# An antibody Fv against eel galactose-binding lectin l-1

The target was galactose-binding lectin l-1, a sugar-binding protein from eels (Anguilliformes). The site spanned several strands and neighbouring loops, mixing aromatic and aliphatic surface with charged side chains.

Target sequence: MDFVEVKNLIMKSGMELKVNGVFNANPERFSINVGHSTEEIAVHVDVRFSYLSDKRQLIINHKTGDAWQEEQRDARFPFTAGQAFQVSVVFNFDTFDIYLPDGQVAHFTNHLGAQEYKYIFFVGDATVKNISVNVADKPTKR

Starting Fv: VH: QVQLVQSGAEVKKPGASVKVSCKAFGYTSTSYKMHWVRQAPGQGLEWVGWISPDGDKTNYAQKFQGRVTMTRDTSISTAYMELSRLRSDDTAVYYCARDDYLFLPLDIWGQGTMVTVSS VL: DIQMTQSPSSVSASVGDRVTIACRASESVNRFLNWYQQRPGKAPQLLIYAGTHLKSGVPSRFSGSGSGTDFTLTINSLQPEDFATYYCQQVYRNPLTFGGGTKLEIK

Predicted starting complex, target first:
């Protein structure tokens, strides 16, 4: 289990966060987080291989007012223990579009409503190999 | 306002059981684990265990295995800790505390419940 | 089990002083280390999580540092309300063990 943080790298509307990493051999969970701080999170993408009662479950949420909000659960789980992965988070002011390794897309509302986010962090059972934030060039959603 | 409110003080005899309640207010309790931590008079904090948000999983410190049972009733946002076969060295304040599952901090604590075990 | 050792066990200090409290883990806990303050007769309160992150509402005179096995809580310019007992806790692996505590007393 690891904690990696990136400060002062700005996600503005129209930008894509691309994350390349490798899951541990026996992972429980791993999350990608974009927000203002560890207490104010605009999008939390939690990949749960085996965590508490969850097995192979994708969770998307946000955190504000020192409280986690309503979970968005997605049964699509194109993730493999011990293997490399790529996930992209595209920020479109009103929404986040999360591109899964197989090209499927999950959608999440920008509930915090900010036009930019300066804090990105990762927690869990993967090694983050490469991170980039660039102007999005993803094709139109499927 | 986020808070945890515990049941009142208990006086028990050795060999009895005690069940302490912890009611959550101001947040969705199904997103957070509940921990129990005890503190004997004049002593430090001792982790007892945790129960999962849905109540289906528990983890207890080894010294309490077989004597502690943690449950929760999600319909009334209440967690419980029951400690059986009480002895005098179980005399302590028992706290409930929630964790934020991401970094596991105990960010909100109940006021504590004094359990006194005496003959 | 991961043992947590705090030092010193007690400190006498004056308002305005700078105090440093150490916490050592018997094996690496990465950054998964919390600090709590407990005032007499009260429940503990979270000060710092993930080794270095200040909980919202905690005064900036508190700071945490370290990773792995060695962690430090620092209080700059002590205030009267800071005289309390301080605990570290590792949350890397069950059981989630606490340090023995450091009592900070007014001198």
């Amino acid at each position: 289990m690891d904690f990696v943080e990136v400060k002062n790298l700005i996600m503005k509307s129209g930008m894509e966060l691309k994350v390349n990493g490798v899951f541990n051999a026996n992972p429980e969970r791993f999350s990608i987080n974009v927000g203002h701080s560890t207490e104010e999170i605009a999008v939390h993408v939690d990949v749960r291989f085996s965590y508490l009662s969850d097995k192979r479950q994708l969770i998307i949420n946000h955190k504000t007012g020192d409280a986690w909000q309503e979970e968005q659960r997605d049964a699509r789980f194109p993730f493999t223990a011990g293997q490399a992965f790529q996930v992209s988070v595209v920020f479109n002011f009103d929404t986040f579009d999360i591109y899964l390794p197989d090209g499927q897309v999950a959608h999440f509302t920008n509930h915090l409503g900010a036009q930019e986010y300066k804090y990105i962090f990762f927690v869990g059972d993967a090694t983050v190999k490469n991170i980039s934030v660039n102007v999005a060039d993803k094709p139109t959603k499927r | 306002q986020v808070q945890l409110v515990q049941s009142g003080a208990e006086v028990k005899k050795p060999g009895a059981s005690v069940k302490v309640s912890c009611k959550a207010f101001g947040y969705t309790s199904t997103s957070y684990k509940m921990h129990w931590v005890r503190q004997a008079p004049g002593q430090g904090l001792e982790w007892v265990g945790w129960i999962s948000p849905d109540g289906d999983k528990t983890n207890y410190a080894q010294k309490f295995q077989g004597r502690v049972t943690m449950t929760r009733d999600t319909s009334i946002s209440t967690a419980y800790m029951e400690l059986s076969r009480l002895r005098s060295d179980d005399t302590a304040v028992y706290y409930c505390a929630r964790d934020d599952y991401l970094f596991l901090p105990l960010d909100i604590w109940g006021q504590g419940t004094m359990v006194t075990v005496s003959s | 089990d991961i043992q947590m050792t705090q030092s010193p066990s007690s400190v006498s200090a004056s308002v305005g002083d700078r105090v440093t409290i150490a916490c050592r883990a018997s094996e690496s806990v990465n950054r998964f280390l919390n600090w709590y303050q407990q005032r007499p007769g009260k429940a503990p309160q979270l000060l710092i999580y993930a080794g270095t992150h200040l909980k919202s509402g905690v005064p900036s005179r508190f700071s945490g540092s370290g990773s792995g096995t060695d962690f430090t809580l620092t209080i700059n310019s002590l205030q009267p309300e800071d005289f309390a007992t301080y605990y570290c806790q590792q949350v890397y692996r069950n059981p989630l063990t606490f340090g023995g505590g450091t009592k900070l007393e007014i001198k």

Binder residues carry HC (heavy chain) or LC (light chain), and unprefixed residues belong to the target. Numbering runs sequentially along each chain. Every binding verdict came from a prediction, and the structures too were computed rather than measured.

In the starting model, CDR-H3 lay across H44, W68, F121 and V123, CDR-H2 met L52 and S53, and the LC covered the target's N-terminus, T38 and E39. Each variant was built on the incumbent, the best design so far, and compared with it.

## The HC loops and the LC rim

The binder with HC L102K and LC S56K was predicted to underperform the starting design by a wide margin. HC L102 had nestled among H44, W68, F121 and V123, whereas lysine only grazed V123. LC K56 added a salt bridge to E40, but nearby LC contacts with E39 and D66 disappeared. A charge in a largely nonpolar patch was the likeliest cost, although neither mutation was tested alone.

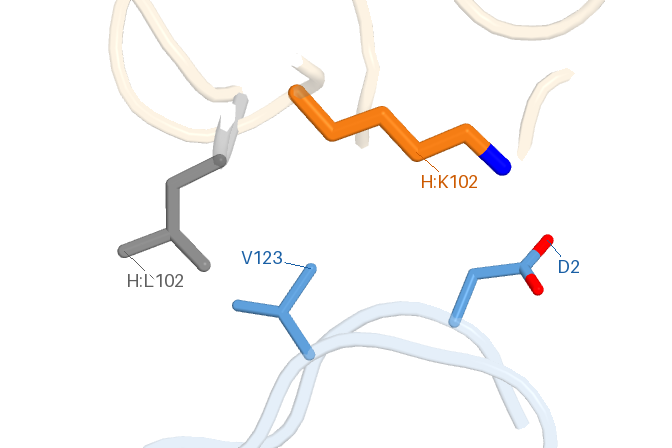
HC L102K near D2 and V123, with the old binder overlaid on the new pose, the old side chain gray, the new one orange and target residues blue. Each close-up shows one of several predicted models, with close polar atoms joined by dashes; the text follows the consensus of the predictions, so the two can differ.

With HC P53D and LC R31K, the binder was expected to bind more avidly. HC D53 gave up proline's contact with L52, and LC K31 stayed against F3 without arginine's salt bridge to E5. These losses did not explain the gain, though new hydrogen bonds from HC T30 to E71 and HC K33 to Y51 may have contributed. Both mutations were carried forward.

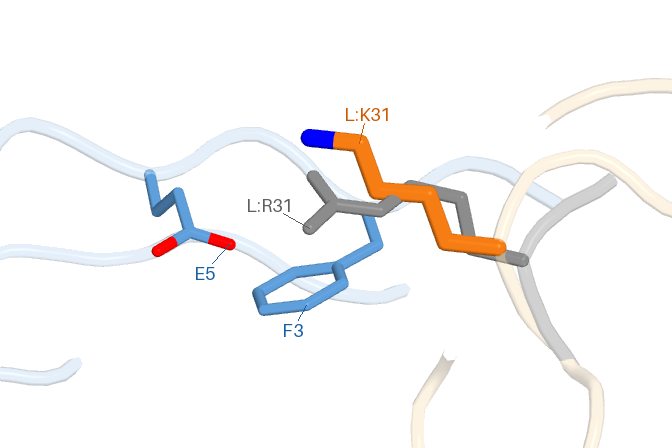
LC R31K beside F3 and E5.

In the variant with HC Y101R and LC S56R, predicted recognition was poorer than in the incumbent. HC R101 reached E71 but lost tyrosine's hydrogen bond to H44 and its packing against H44 and Y51. It also brought a positive charge near R48. Those costs plausibly outweighed the salt bridges from LC R56 to E39, E40 and D66.

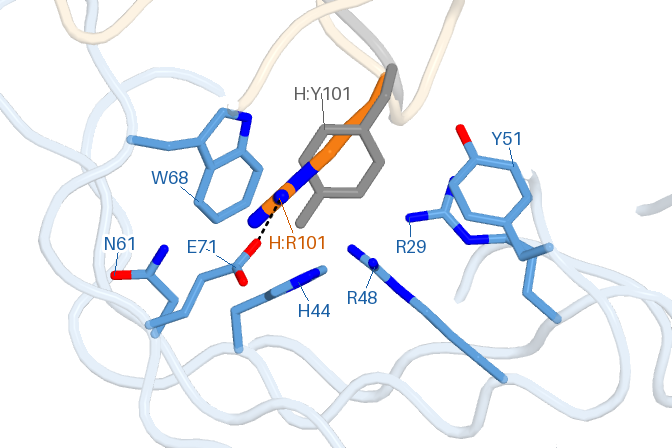
HC Y101R among H44, R48, Y51, W68 and E71.

When the binder carried HC K57N and HC P105Y, its computed affinity rose. HC N57 kept contact with L52, hydrogen-bonded to S53 and removed a positive charge from beside the target's K55. HC Y105 brushed E39, K63 and D66, where proline had made no lasting contact. Either mutation could have helped, and both entered the incumbent.

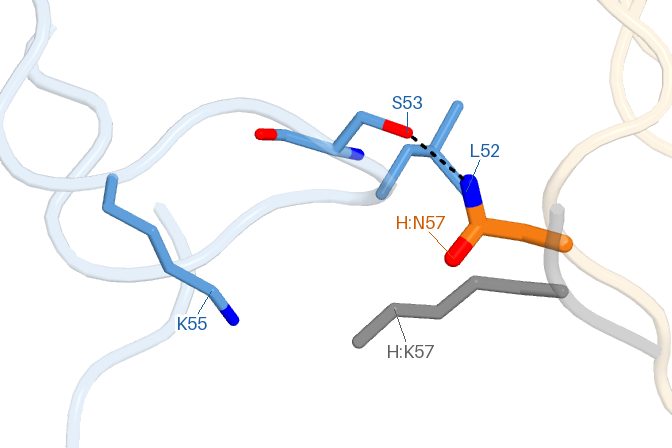
HC K57N beside the target's L52, S53 and K55.

Bearing HC Y101V and HC L102I, the binder was predicted to bind with roughly unchanged strength. Valine lost tyrosine's side-chain hydrogen bonds to R29, H44, D46 and R48, yet kept the backbone bond to R29 and contact with W68. Isoleucine covered the same nonpolar patch as leucine and also touched H44. This suggested that the polar network was dispensable while the neighbouring packing held. The incumbent stayed.

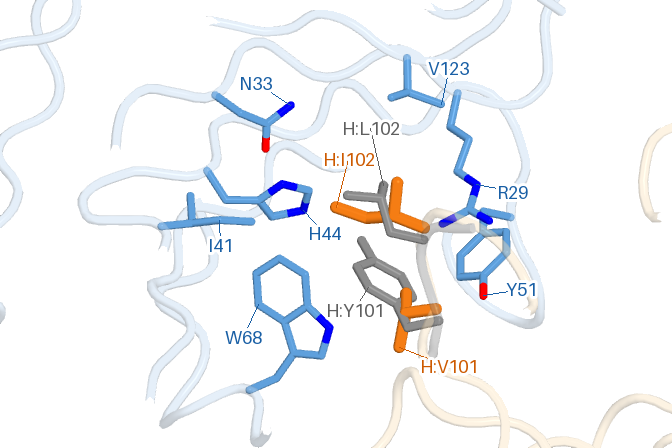
HC Y101V and HC L102I among R29, H44, Y51, W68 and V123.

The binder with LC S56G and LC V91Y fell far short of the incumbent in the prediction. Glycine replaced serine's side-chain hydrogen bond to E39 with a backbone bond. LC Y91, like valine, only skimmed M1, while neighbouring LC Y92 lost its hold on that residue. A looser CDR-L2 or a crowded CDR-L3 was conceivable, but the contacts did not explain so large a drop.

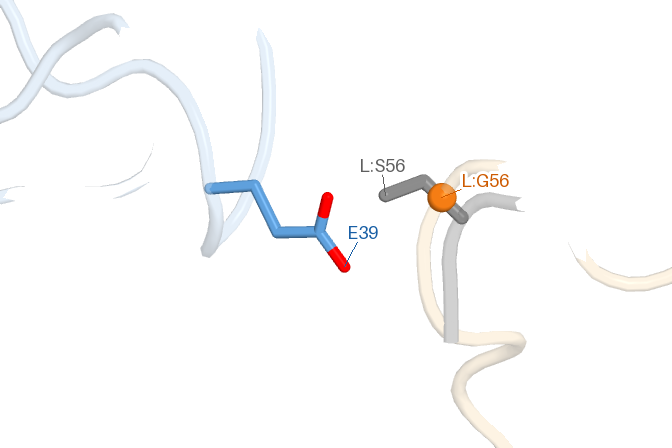
LC S56G beside E39.

## The S50–S53 loop and the central patch

With HC K33H and HC N57K, the modelled binder held the target more avidly. Histidine exchanged lysine's hydrogen bond to Y51 for packing against Y51 and L52. The restored HC K57 hydrogen-bonded to S50 and the L52 backbone, and HC D53 now engaged L52 and S53. A closer fit around this loop probably outweighed losses such as the contact between HC W50 and L52. Both mutations were kept.

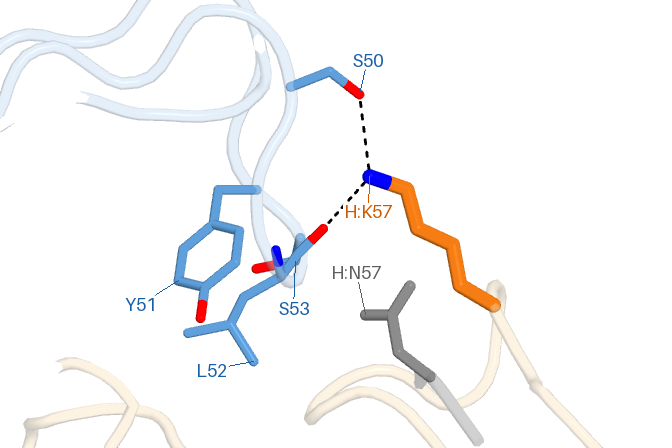
HC N57K against S50, Y51, L52 and S53.

In the variant with HC T30V and HC F103L, predicted recognition about equalled that of the incumbent, which was retained. Leucine preserved phenylalanine's contacts with F3, T38 and V123 but no longer reached F121. HC V30 stayed on W68 and added E71. An aromatic ring at HC 103 therefore seemed optional in this pairing.

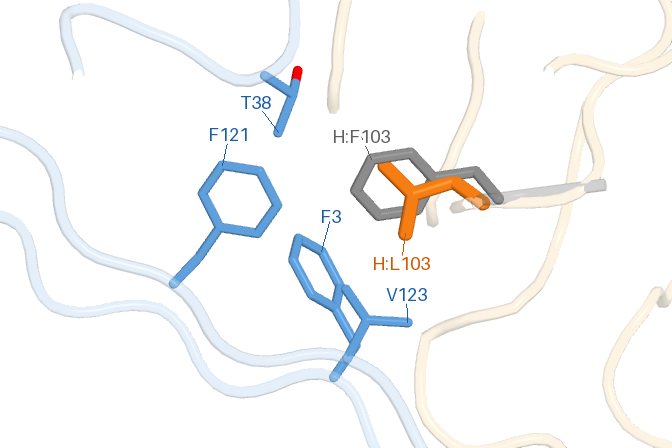
HC F103L among F3, T38, F121 and V123.

When the binder carried HC Y101L and HC L102Y, its predicted affinity fell steeply. HC L101 lost contact with H44 and W68. HC Y102 hydrogen-bonded to H44, D46 and R48 but left F121 and V123. Since valine had been tolerated at HC 101, the lost nonpolar packing at HC 102 was the stronger suspect.

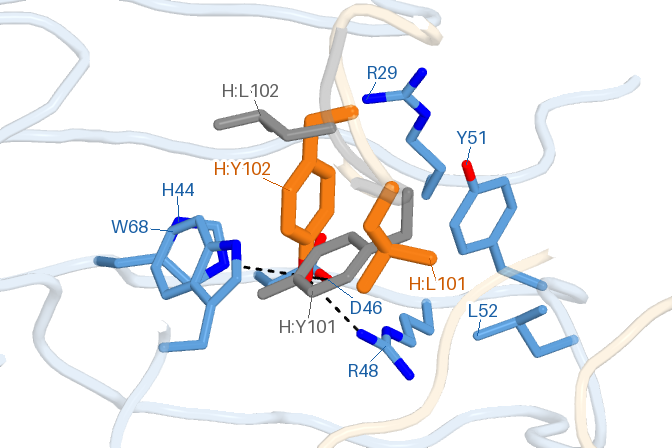
HC Y101L and HC L102Y among R29, H44, D46, R48, Y51 and W68.

Bearing HC F103I and LC N30R, the binder was computed to bind far less strongly. LC R30 turned a hydrogen bond with D2 into a salt bridge and reached the M1 backbone. Isoleucine kept F3 and T38 but lost both F121 and V123. Leucine had retained V123, so isoleucine's branching near the backbone may have fitted poorly, although the arginine could not be cleared of blame.

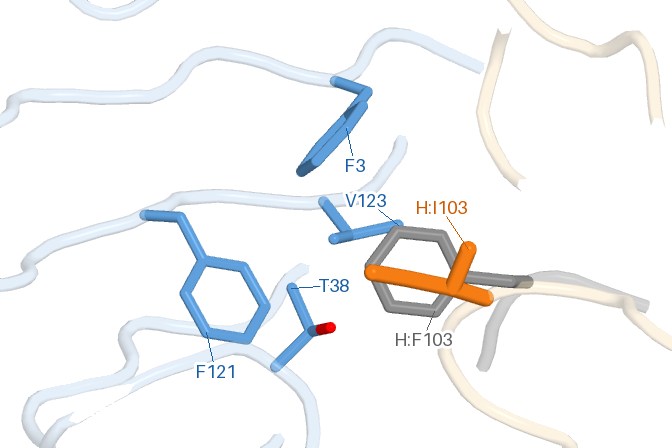
HC F103I with F3, T38, F121 and V123.

The binder with HC H33K and HC Y101H was predicted to underperform the incumbent. HC K33 hydrogen-bonded to Y51 instead of resting against it, and HC D53 lost part of its grip on L52 and S53. HC H101 still lay against Y51 and W68, but its side chain bonded to R29 and R48 instead of H44. The result fitted a preference for histidine at HC 33 without isolating it.

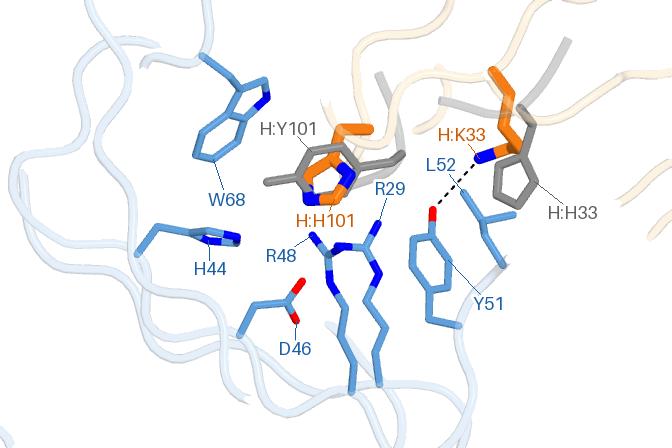
HC H33K and HC Y101H near R29, H44, R48, Y51, L52 and W68.

## The E39 edge and the W68 surface

With HC F103L and HC Y105Q, the binder was expected to bind much less avidly. Leucine again lost only F121, while glutamine gave up the hydrogen bond that HC Y105 made to K63 in the incumbent. Because HC F103L had been tolerated alongside HC T30V, the comparison pointed to removal of the tyrosine.

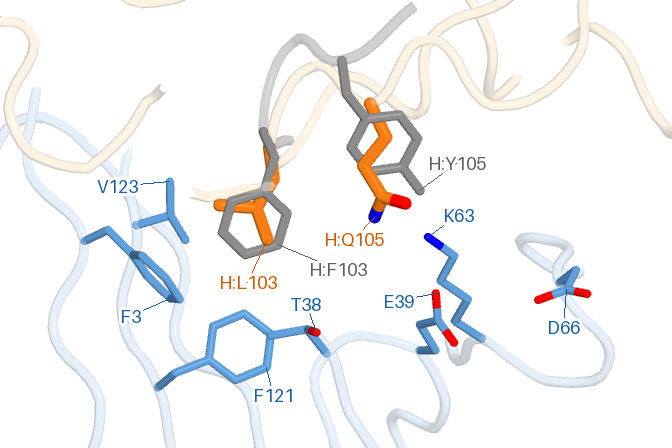
HC F103L and HC Y105Q near F3, T38, E39, K63, F121 and V123.

In the variant with HC K57R and LC Y49W, modelled recognition was poorer than in the incumbent. Arginine kept lysine's hydrogen bonds and extended its contacts, but approached the target's positively charged K55. Tryptophan, at a framework position, lay against F3 and T38 without tyrosine's hydrogen bonds to T38 and E39. Either repulsion or the missing hydroxyl could have been responsible.

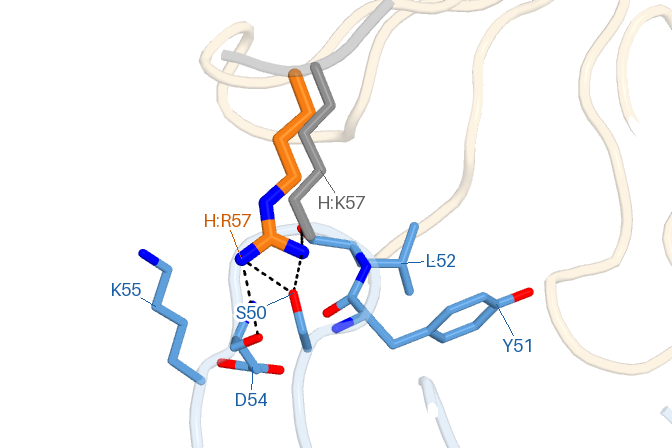
HC K57R beside the target's S50, L52, D54 and K55.

When the binder carried HC Y32V and HC K57I, its computed affinity fell. Valine did not reach W68 as tyrosine had. Isoleucine touched L52 but lacked lysine's hydrogen bonds to S50 and the L52 backbone, and HC D53 lost its bonds to S53. Both mutations removed plausibly useful contacts.

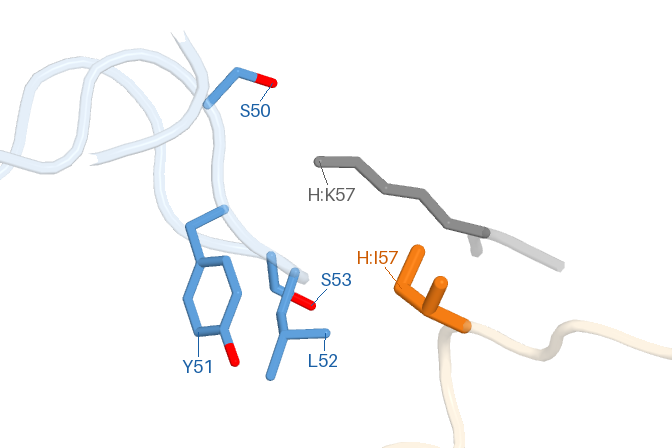
HC K57I beside S50, Y51, L52 and S53.

Bearing HC L102Y and HC Y105W, the binder was predicted to bind much less strongly. HC Y102 again abandoned F121 and V123, this time making no hydrogen bonds. HC W105 lost the bond to K63 and merely brushed T38. Larger aromatics appeared to be poor substitutes for these particular contacts.

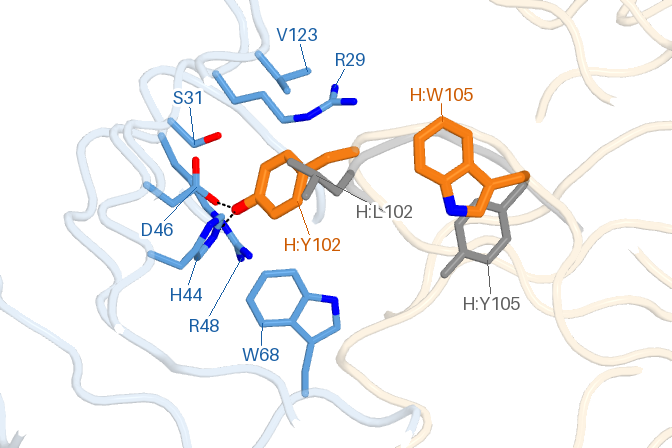
HC L102Y and HC Y105W with R29, H44, D46, W68 and V123.

The binder with HC D53L and HC Y101H roughly matched the incumbent in the prediction and did not replace it. Leucine shed aspartate's contacts with L52 and S53, but HC S52 and HC D54 made new ones there, perhaps compensating. Histidine kept tyrosine's backbone bonds and packing, and hydrogen-bonded to W68 instead of H44. Its tolerance here cast further suspicion on its earlier partner, HC H33K.

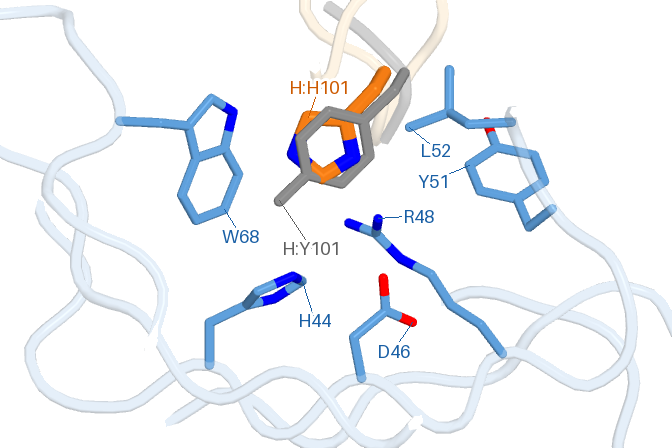
HC Y101H among H44, Y51, L52 and W68.

## The whole interface

The best design was the incumbent established by HC K33H and HC N57K. It differed from the start by HC K33H, HC P53D, HC P105Y and LC R31K, with HC 57 back at lysine. Its predicted binding was far better than the start's, and its interface was modelled with confidence.

Final Fv: VH: QVQLVQSGAEVKKPGASVKVSCKAFGYTSTSYHMHWVRQAPGQGLEWVGWISDDGDKTNYAQKFQGRVTMTRDTSISTAYMELSRLRSDDTAVYYCARDDYLFLYLDIWGQGTMVTVSS VL: DIQMTQSPSSVSASVGDRVTIACRASESVNKFLNWYQQRPGKAPQLLIYAGTHLKSGVPSRFSGSGSGTDFTLTINSLQPEDFATYYCQQVYRNPLTFGGGTKLEIK

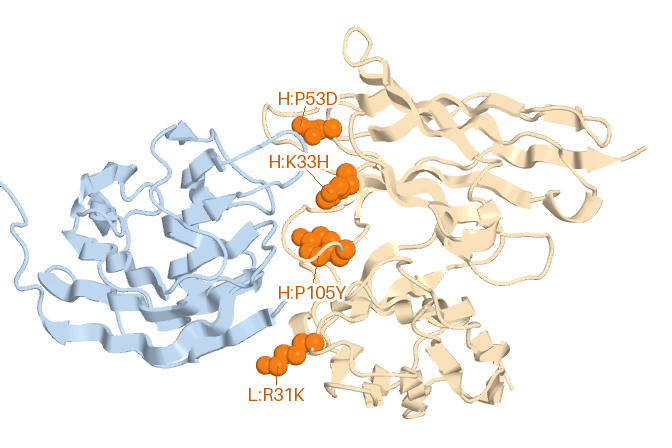
The final complex, with the target pale blue, the binder pale orange and side chains that differ from the start as orange spheres.

Because mutations came in pairs, preferences at single positions remained inferences. At the centre, the predictions favored nonpolar CDR-H3 side chains over the F121 and V123 patch: leucine or isoleucine at HC 102, and phenylalanine, or possibly leucine, at HC 103. They also favored tyrosine at HC 105, within hydrogen-bonding reach of K63. HC 101 was more permissive, accepting tyrosine, histidine or valine in designs that kept its W68 contact and backbone bond to R29.

Around that centre, the favored arrangement had HC Y32 on W68, HC H33 against Y51 and L52, and a hydrogen-bonding lysine or asparagine at HC 57. It kept LC Y49 and LC S56 at the E39 edge, with LC K31 and the unvaried LC F32 over the target's N-terminal residues.

The predictions argued against lysine or tyrosine at HC 102, isoleucine at HC 103, glutamine or tryptophan at HC 105, and arginine near the target's R48 or K55. Extra salt bridges at the rim never rescued a variant that had lost central packing.